Mutating a nanobody against a putative peptidoglycan binding protein

The target is a putative peptidoglycan binding domain-containing protein from Streptomycetaceae: MTVRRSQGLRRASLSVVLLGAVCAGAGAAPDHRPSGLHGELVAAGLTTAGQLTVGGTPPSDLVGLWQSVLWADGYAAPSSVTCAYDEATAAATRIWQNNHQLSPDGIVGPATWGVAAERIAPAGRWMAYLGERHGLPLRLDGDGTYEVYDGGRFHRLRTDIVTLTHCR

The starting nanobody, numbered sequentially along the chain like the target: QVQLQESGGGLVQAGGSLRLSCAASGNTSSIGLMGWYRQAPGKEREFVAGIVYGFTMYADSVKGRFTISRDNAKNTVYLQMNSLKPEDTAVYYCAAIERPNKTQYWGQGTQVTVSS

The two are predicted to dock like this:
């Protein structure tokens, strides 16, 4: 029995603490913390960020992350990770949503991000999206910003612009 | 239901090498992540290495000395441990995480003892 007092989140154990920290924290009240915690916004904002839509979303690393999820689950090719939310992305998103018991509207909102976040598992101080075909290595930096593996290194994820090398 | 069986532990001199194996059996088709943790006496269990679809992750303390690999055909994960130090002495546990439900499976552990 791993009755850990789990104060301070013990990352050496693959215990409930690590799973709880990733999944349970996504919708918690602390998600309203000041924007000075940019990584907190991205981590908390996977379920609270604005919607990704065709025509409504400027290009950004956040779009690239979603396209990478589609790739990891076998719904898109690597070349589809463009950081631009286009019709091809929306079409793949609708299929993904249908196969995950979501309304297939091609719009990535809190419900869609929530299901994707449930597939993120801890690995020490790392995380990984456990896709059906591929994994996406992830990390939270010291201020809670998600980082994605891009170009041989972990890359801070921007929600406002494109910085990922895969998208350039 | 997944069962994990570790092997390859033992006693080794500092600077030596060991190769740990972890064979998974049962319904293994949904395992998304496999890895190794270790626990020294009086210490908390700590992450050593993990593998997700060919991407490998390592604790800073073992990076460059340990290599994790996976043989999907055998559902077996290996930990090659080189340049062993007395600080590496611990019980090493294999772990697996299923997708999408993230159920965790653990082996019984295998003792690694590094003598000076």
């Amino acid at each position: 029995m791993t009755v850990r007092r789990s104060q301070g989140l013990r990352r050496a154990s693959l215990s409930v603490v690590l799973l709880g920290a990733v999944c349970a924290g996504a919708g918690a009240a602390p998600d309203h913390r000041p924007s000075g915690l940019h990584g907190e916004l991205v981590a908390a904002g996977l379920t609270t960020a604005g919607q990704l839509t065709v025509g409504g979303t400027p290009p950004s690393d956040l779009v690239g992350l979603w396209q990478s999820v589609l790739w990891a689950d076998g719904y898109a090719a690597p070349s589809s990770v463009t950081c631009a939310y286009d019709e091809a992305t929306a079409a793949a998103t609708r299929i993904w949503q249908n196969n995950h018991q979501l309304s297939p509207d091609g719009i990535v909102g809190p419900a869609t991000w929530g299901v994707a976040a449930e597939r993120i598992a801890p690995a020490g101080r790392w995380m990984a999206y456990l896709g059906e075909r591929h994994g996406l290595p992830l990390r939270l930096d010291g201020d809670g910003t998600y980082e994605v593996y891009d170009g041989g290194r972990f890359h801070r994820l921007r929600t406002d612009i494109v910085t990922l090398t895969h998208c350039r | 239901q997944v069962q994990l069986q570790e092997s390859g532990g033992g006693l080794v001199q500092a600077g030596g090498s060991l190769r740990l194996s972890c064979a998974a059996s049962g319904n293994t088709s949904s395992i998304g992540l496999m890895g190794w943790y270790r626990q020294a006496p009086g210490k908390e269990r700590e992450f050593v290495a993990g593998i997700v679809y060919g991407f490998t992750m390592y604790a800073d303390s073992v990076k460059g000395r340990f290599t994790i690999s996976r043989d999907n055909a055998k559902n077996t994960v290996y930990l090659q441990m080189n340049s062993l130090k007395p600080e590496d002495t611990a019980v090493y546990y294999c772990a697996a995480i299923e997708r999408p439900n993230k159920t965790q499976y653990w082996g019984q552990g295998t003792q690694v003892t590094v003598s000076s």

Every structure and binding effect here is computed, not measured.

Q: In the starting binder, our first baseline, Val52 in CDR2 rests on target Ala128 and Leu130, and Gln104 in CDR3 on target Leu19. Is it true that V52L/Q104N would leave binding unaffected?

A: Yes, predicted binding is essentially unaffected, and the baseline stays. Leu52 trades target Leu130 for Gly135 and Pro137, while the shorter Asn104 only grazes target Leu19 and Arg33. Gains and losses may cancel.

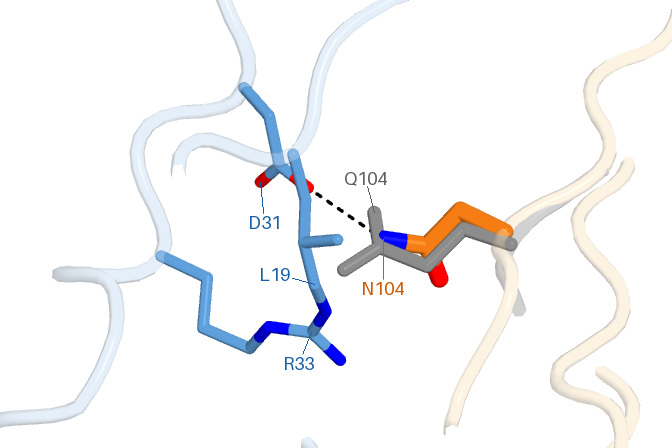
Q104N near target Leu19, Asp31 and Arg33, with the old side chain gray, the new one orange and target residues blue. Here and below, any dashes link polar atoms that lie close in one sampled model; only those that persist from model to model count as bonds in the text.

Q: I need a binder at least as good as the baseline. Does V52L/I97V clear that bar, with Val52 on target Ala128 and Leu130, and CDR3's Ile97 on Ala121?

A: Yes, it is predicted to surpass it, and it becomes the baseline. The binder shifts: Leu52 lies on target Ala128, Gly135 and Pro137, Val97 meets Leu130, and binder Arg99 gains a hydrogen bond to the target's Gly131 backbone. Leu52 brought no gain alongside Asn104, so the pairing may matter.

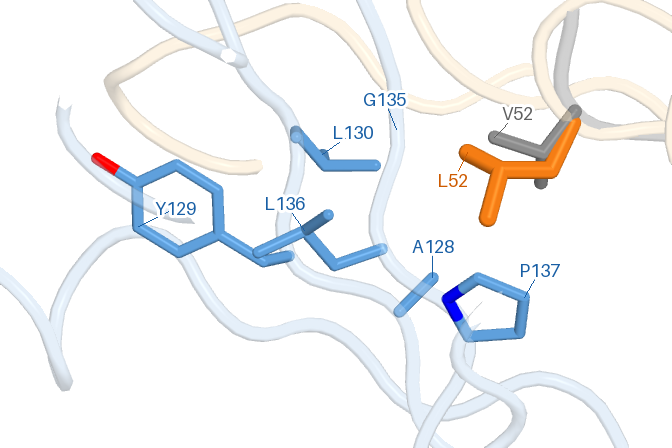
V52L beside target Ala128, Leu130, Gly135 and Pro137.

Q: In CDR3, Arg99 lies against target Leu130 and Glu132 and hydrogen-bonds to the Gly131 backbone, while Pro100 touches target Arg119. Does R99Y/P100V leave binding unchanged?

A: No, predicted binding falls sharply. Tyr99 keeps the packing but loses the hydrogen bond, and Val100 hardly reaches target Arg119. Removing proline may also loosen the loop.

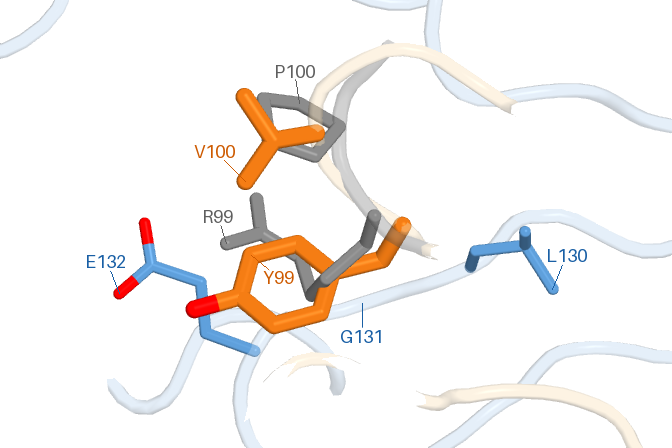
R99Y/P100V near target Leu130, Gly131 and Glu132.

Q: CDR2's Gly54 has no steady contact, while Arg99 holds the target's Leu130 to Glu132 stretch. Relative to the baseline, is G54D/R99F a tighter or a looser binder?

A: Much looser, by prediction, with no reliable binding arrangement. Phenylalanine's side chain cannot hydrogen-bond, and aspartate might strain a turn that needs glycine, but there are no contacts to check either idea against.

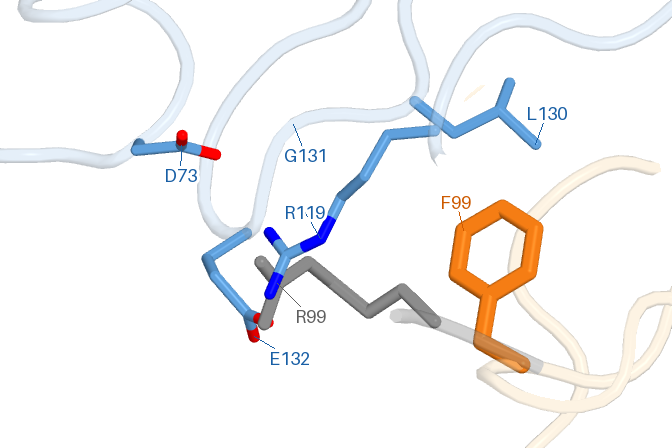
R99F with target Arg119, Leu130, Gly131 and Glu132.

Q: CDR1's Gly32 brushes target Leu130. CDR2's Tyr53 covers target Arg133, His134 and Gly135 and hydrogen-bonds to the Gly131 backbone. Does G32L/Y53A weaken binding?

A: Yes, severely in the prediction. Ala53 makes no lasting contact, Leu32 only skims target Gly131, and binder Pro100 leaves target Arg119. The missing ring, the added bulk or both could be responsible.

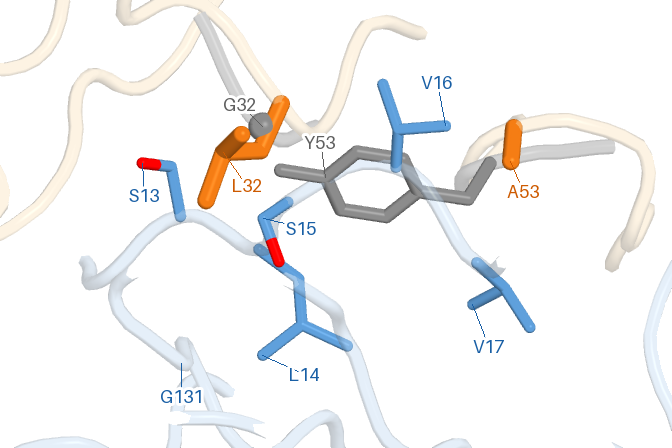
G32L/Y53A with target Gly131 and Ser13 through Val17.

Q: CDR1's Leu33 lightly touches target Pro122, Ala123 and Leu130, and Tyr53 lies along the Gly131 to Gly135 loop. Gain, loss or no change from L33G/Y53R?

A: A large predicted loss, and the binder finds no dependable placement. Glycine removes a hydrophobic side chain, and arginine may be unwelcome near target Arg133, though both explanations are guesses.

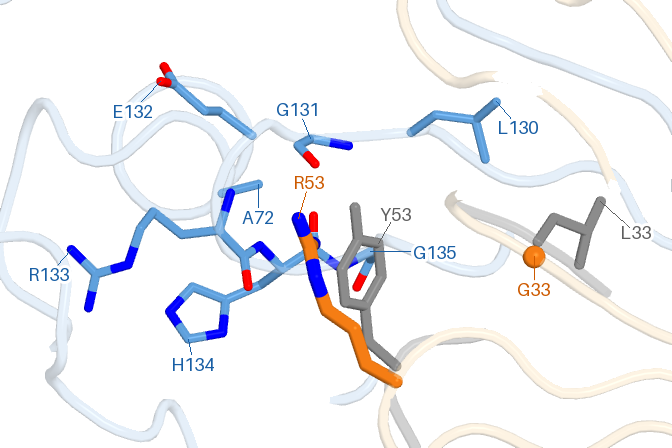
L33G/Y53R with target Leu130 through Gly135.

Q: Leu52 sits on target Ala128, Gly135 and Pro137. CDR3's Lys102 lies against target Glu118 and Ala121 and hydrogen-bonds to the Ile120 backbone. Is it true that L52M/K102R would leave binding unaffected?

A: No, binding is predicted to drop. Yet Met52 adds target Leu130 and Leu136, and Arg102 adds a hydrogen bond to the Glu118 backbone. These contacts do not explain the loss; touching more need not mean fitting better.

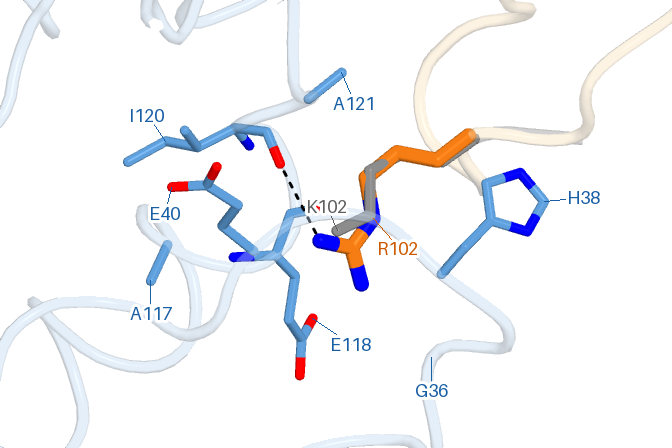
K102R near target Ala117, Glu118, Ile120 and Ala121.

Q: With Arg99 on target Leu130 to Glu132 and Pro100 on target Arg119, does R99N/P100N give me a binder at least as good as the baseline?

A: Yes, it is predicted to roughly match the baseline, which we keep. Asn99 touches target Gly131, Asn100 makes a backbone-to-backbone hydrogen bond with Leu130, and binder Asn101 bonds to the Glu118 backbone. These seem to offset hydrogen bonds lost by binder Arg99, Tyr53 and Lys102.

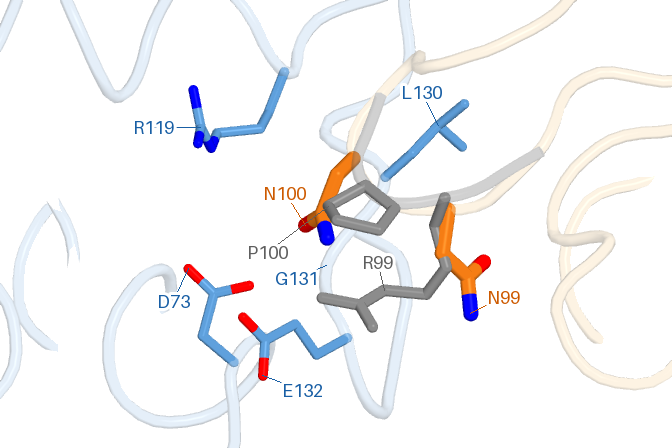
R99N/P100N with target Arg119, Leu130, Gly131 and Glu132.

Q: Val97 touches target Leu130, as does Arg99, which also contacts Glu132 and bonds to the Gly131 backbone. Does V97I/R99H leave binding unchanged?

A: No, computed binding goes down. The restored Ile97 reaches target Ala121 and Leu130, while His99 keeps the packing but loses the hydrogen bond. As with tyrosine, a ring may substitute poorly for arginine's flexible reach, though the reversion could contribute.

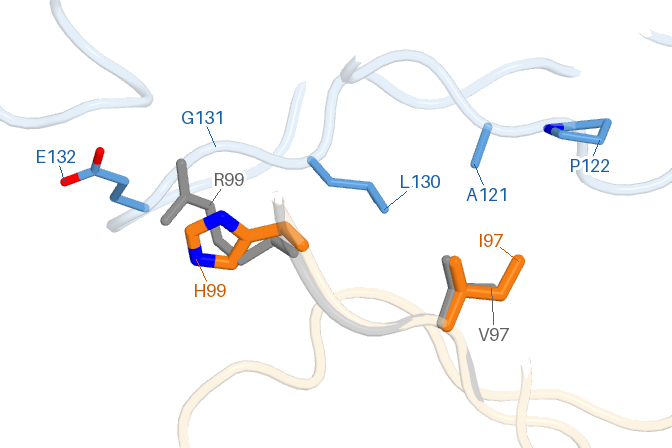
V97I/R99H near target Ala121, Leu130, Gly131 and Glu132.

Q: Arg99 and Lys102 hydrogen-bond to the target backbone at Gly131 and Ile120, respectively. Is R99L/K102W a tighter or a looser binder than the baseline?

A: Far looser, as modelled, with no convincing complex. Two flexible, charged side chains become hydrophobic at once, plausibly removing both polar anchors, and tryptophan may be too bulky.

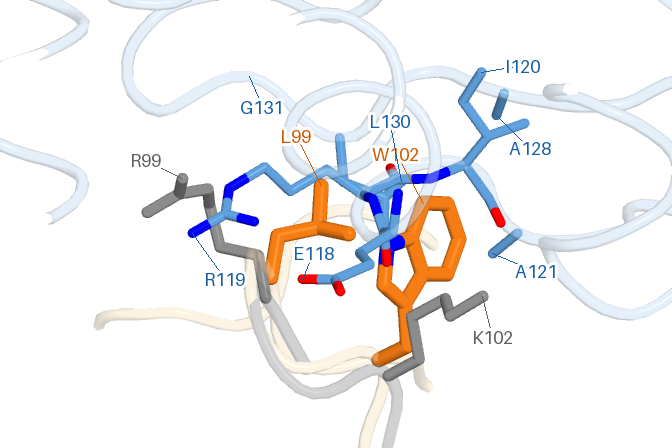
R99L/K102W with target Glu118 through Ala121, Leu130 and Gly131.

Q: Tyr53 covers target Arg133 to Gly135 and bonds to Gly131; Lys102 touches target Glu118 and Ala121 and bonds to Ile120. Does Y53S/K102M weaken binding?

A: No, predicted binding looks about the same, and the baseline stands. Ser53 just grazes target Gly135, but Met102 spreads over Arg119, Ile120, Ala121 and Leu130, and binder Arg99 gains a hydrogen bond to the target's Glu132 backbone. These gains may compensate, so neither old residue appears indispensable.

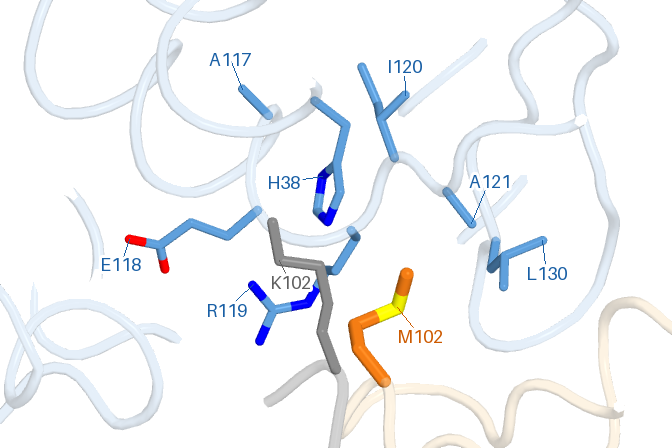
K102M among target Arg119, Ile120, Ala121 and Leu130.

Q: In CDR3, Glu98 scarcely touches target Leu130, and Gln104 now has no steady contact. Gain, loss or no change from E98R/Q104R?

A: A predicted gain, and this becomes the baseline. Arg104 hydrogen-bonds to the target's Pro122 backbone, Arg98 remains peripheral, and binder Lys102 settles against target Arg119 and Ile120. Arginine's length probably brings a backbone carbonyl within reach, though the charge reversal at 98 may also help.

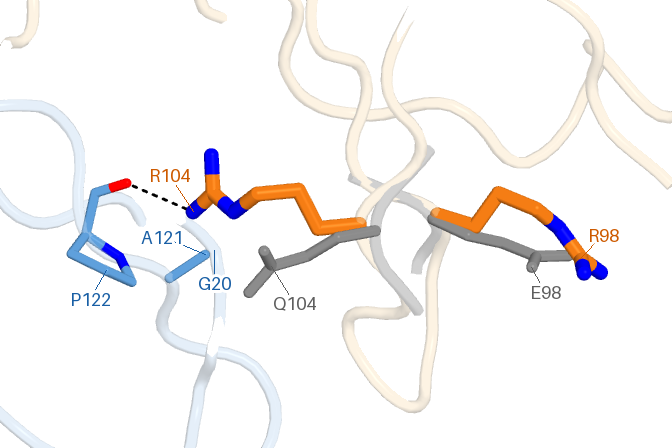
E98R/Q104R near target Ala121 and Pro122.

Q: CDR2's Phe55 nestles against target Pro137, Tyr149 and Phe154, and Arg98 brushes Leu130. Is it true that F55W/R98Y would leave binding unaffected?

A: No, predicted binding drops steeply. Trp55 keeps target Pro137 but swaps Tyr149 and Phe154 for Trp126 and Ala128, binder Leu52 slips off Pro137, and Tyr98 has no stable contact. The larger ring may not fit phenylalanine's site, although the lost charge could matter too.

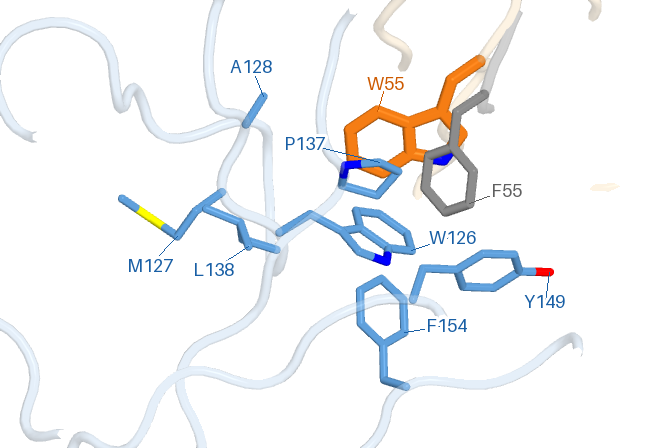
F55W with target Trp126, Ala128, Pro137, Tyr149 and Phe154.

Q: Leu33 rests on target Ala123, and Phe55 on Pro137, Tyr149 and Phe154. I need at least the baseline's binding; does L33H/F55Y deliver it?

A: No, it is predicted to fall far short, without a trustworthy bound structure. Both mutations bring polar groups to largely nonpolar contacts, where shedding water could be costly, but their effects cannot be separated.

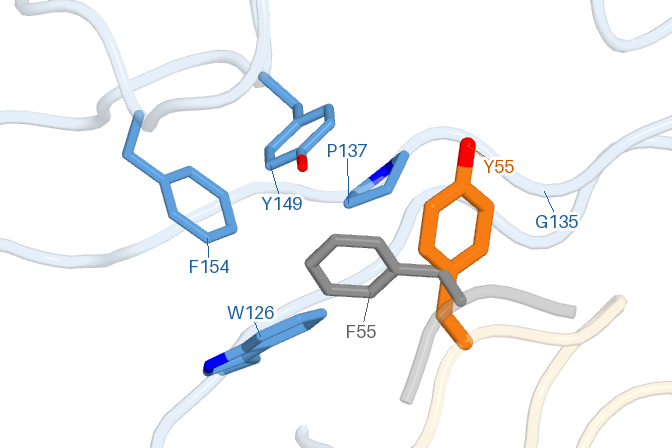
F55Y near target Trp126, Pro137, Tyr149 and Phe154.

Q: Gly32 skims target Leu130, and CDR2's Met57 lies on target Ala123 and Trp126. Does G32A/M57Y leave binding unchanged?

A: No, predicted binding goes up, and both mutations are kept. Ala32 packs against target Leu130. Tyr57 retains the old contacts, adds Pro137 and hydrogen-bonds to the Met127 backbone. Binder Val97 leaves target Leu130, while binder Arg99 bonds to its backbone. A small methyl group and a ring with a satisfied hydroxyl plausibly both improve the fit.

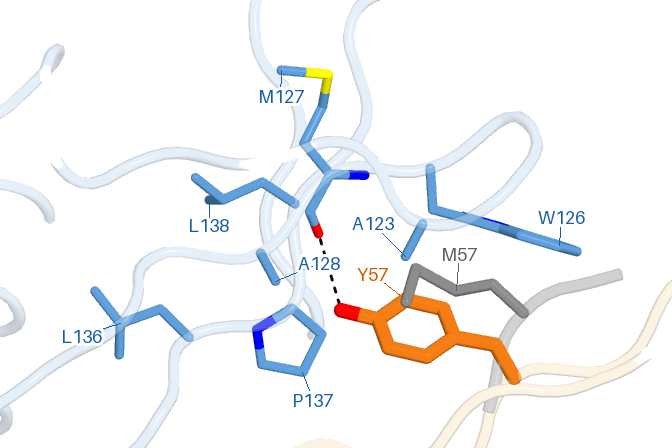
M57Y beside target Ala123, Trp126, Met127 and Pro137.

The best design carries G32A/V52L/M57Y/I97V/E98R/Q104R and is predicted, with a confidently modelled interface, to bind far better than the start: QVQLQESGGGLVQAGGSLRLSCAASGNTSSIALMGWYRQAPGKEREFVAGILYGFTYYADSVKGRFTISRDNAKNTVYLQMNSLKPEDTAVYYCAAVRRPNKTRYWGQGTQVTVSS

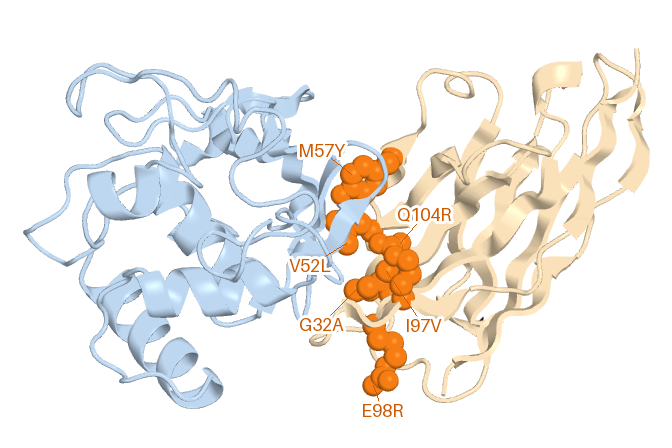
The final complex, with the target pale blue, the binder pale orange and side chains that differ from the start as orange spheres.

So what does this target want? The predictions favor hydrophobic cover for its strands: binder Ala32 on target Leu130, Leu33 and framework Phe47 on Ala123, Leu52 on Ala128 and Gly135, and Phe55 against Pro137, Tyr149 and Phe154. Tyrosine suits binder positions 53 and 57, where it both packs and hydrogen-bonds to the target backbone, at Gly131 and Met127 respectively.

They also favor long polar side chains in CDR3, with binder Arg99, Lys102 and Arg104 reaching the target backbone at Leu130, Ile120 and Pro122. Binder Arg99 forms a salt bridge with target Glu132, despite lying near the like-charged Arg119, and framework Asp60 forms another with target Arg125.

The predictions discourage rings or leucine at binder position 99, larger or more polar rings at 55, glycine or histidine at 33, and bulk at 32. Smaller residues at 53 or 99 hold their own only alongside new contacts elsewhere. Because every variant changes a pair of residues, these are tendencies of the modelled combinations rather than verdicts on single mutations.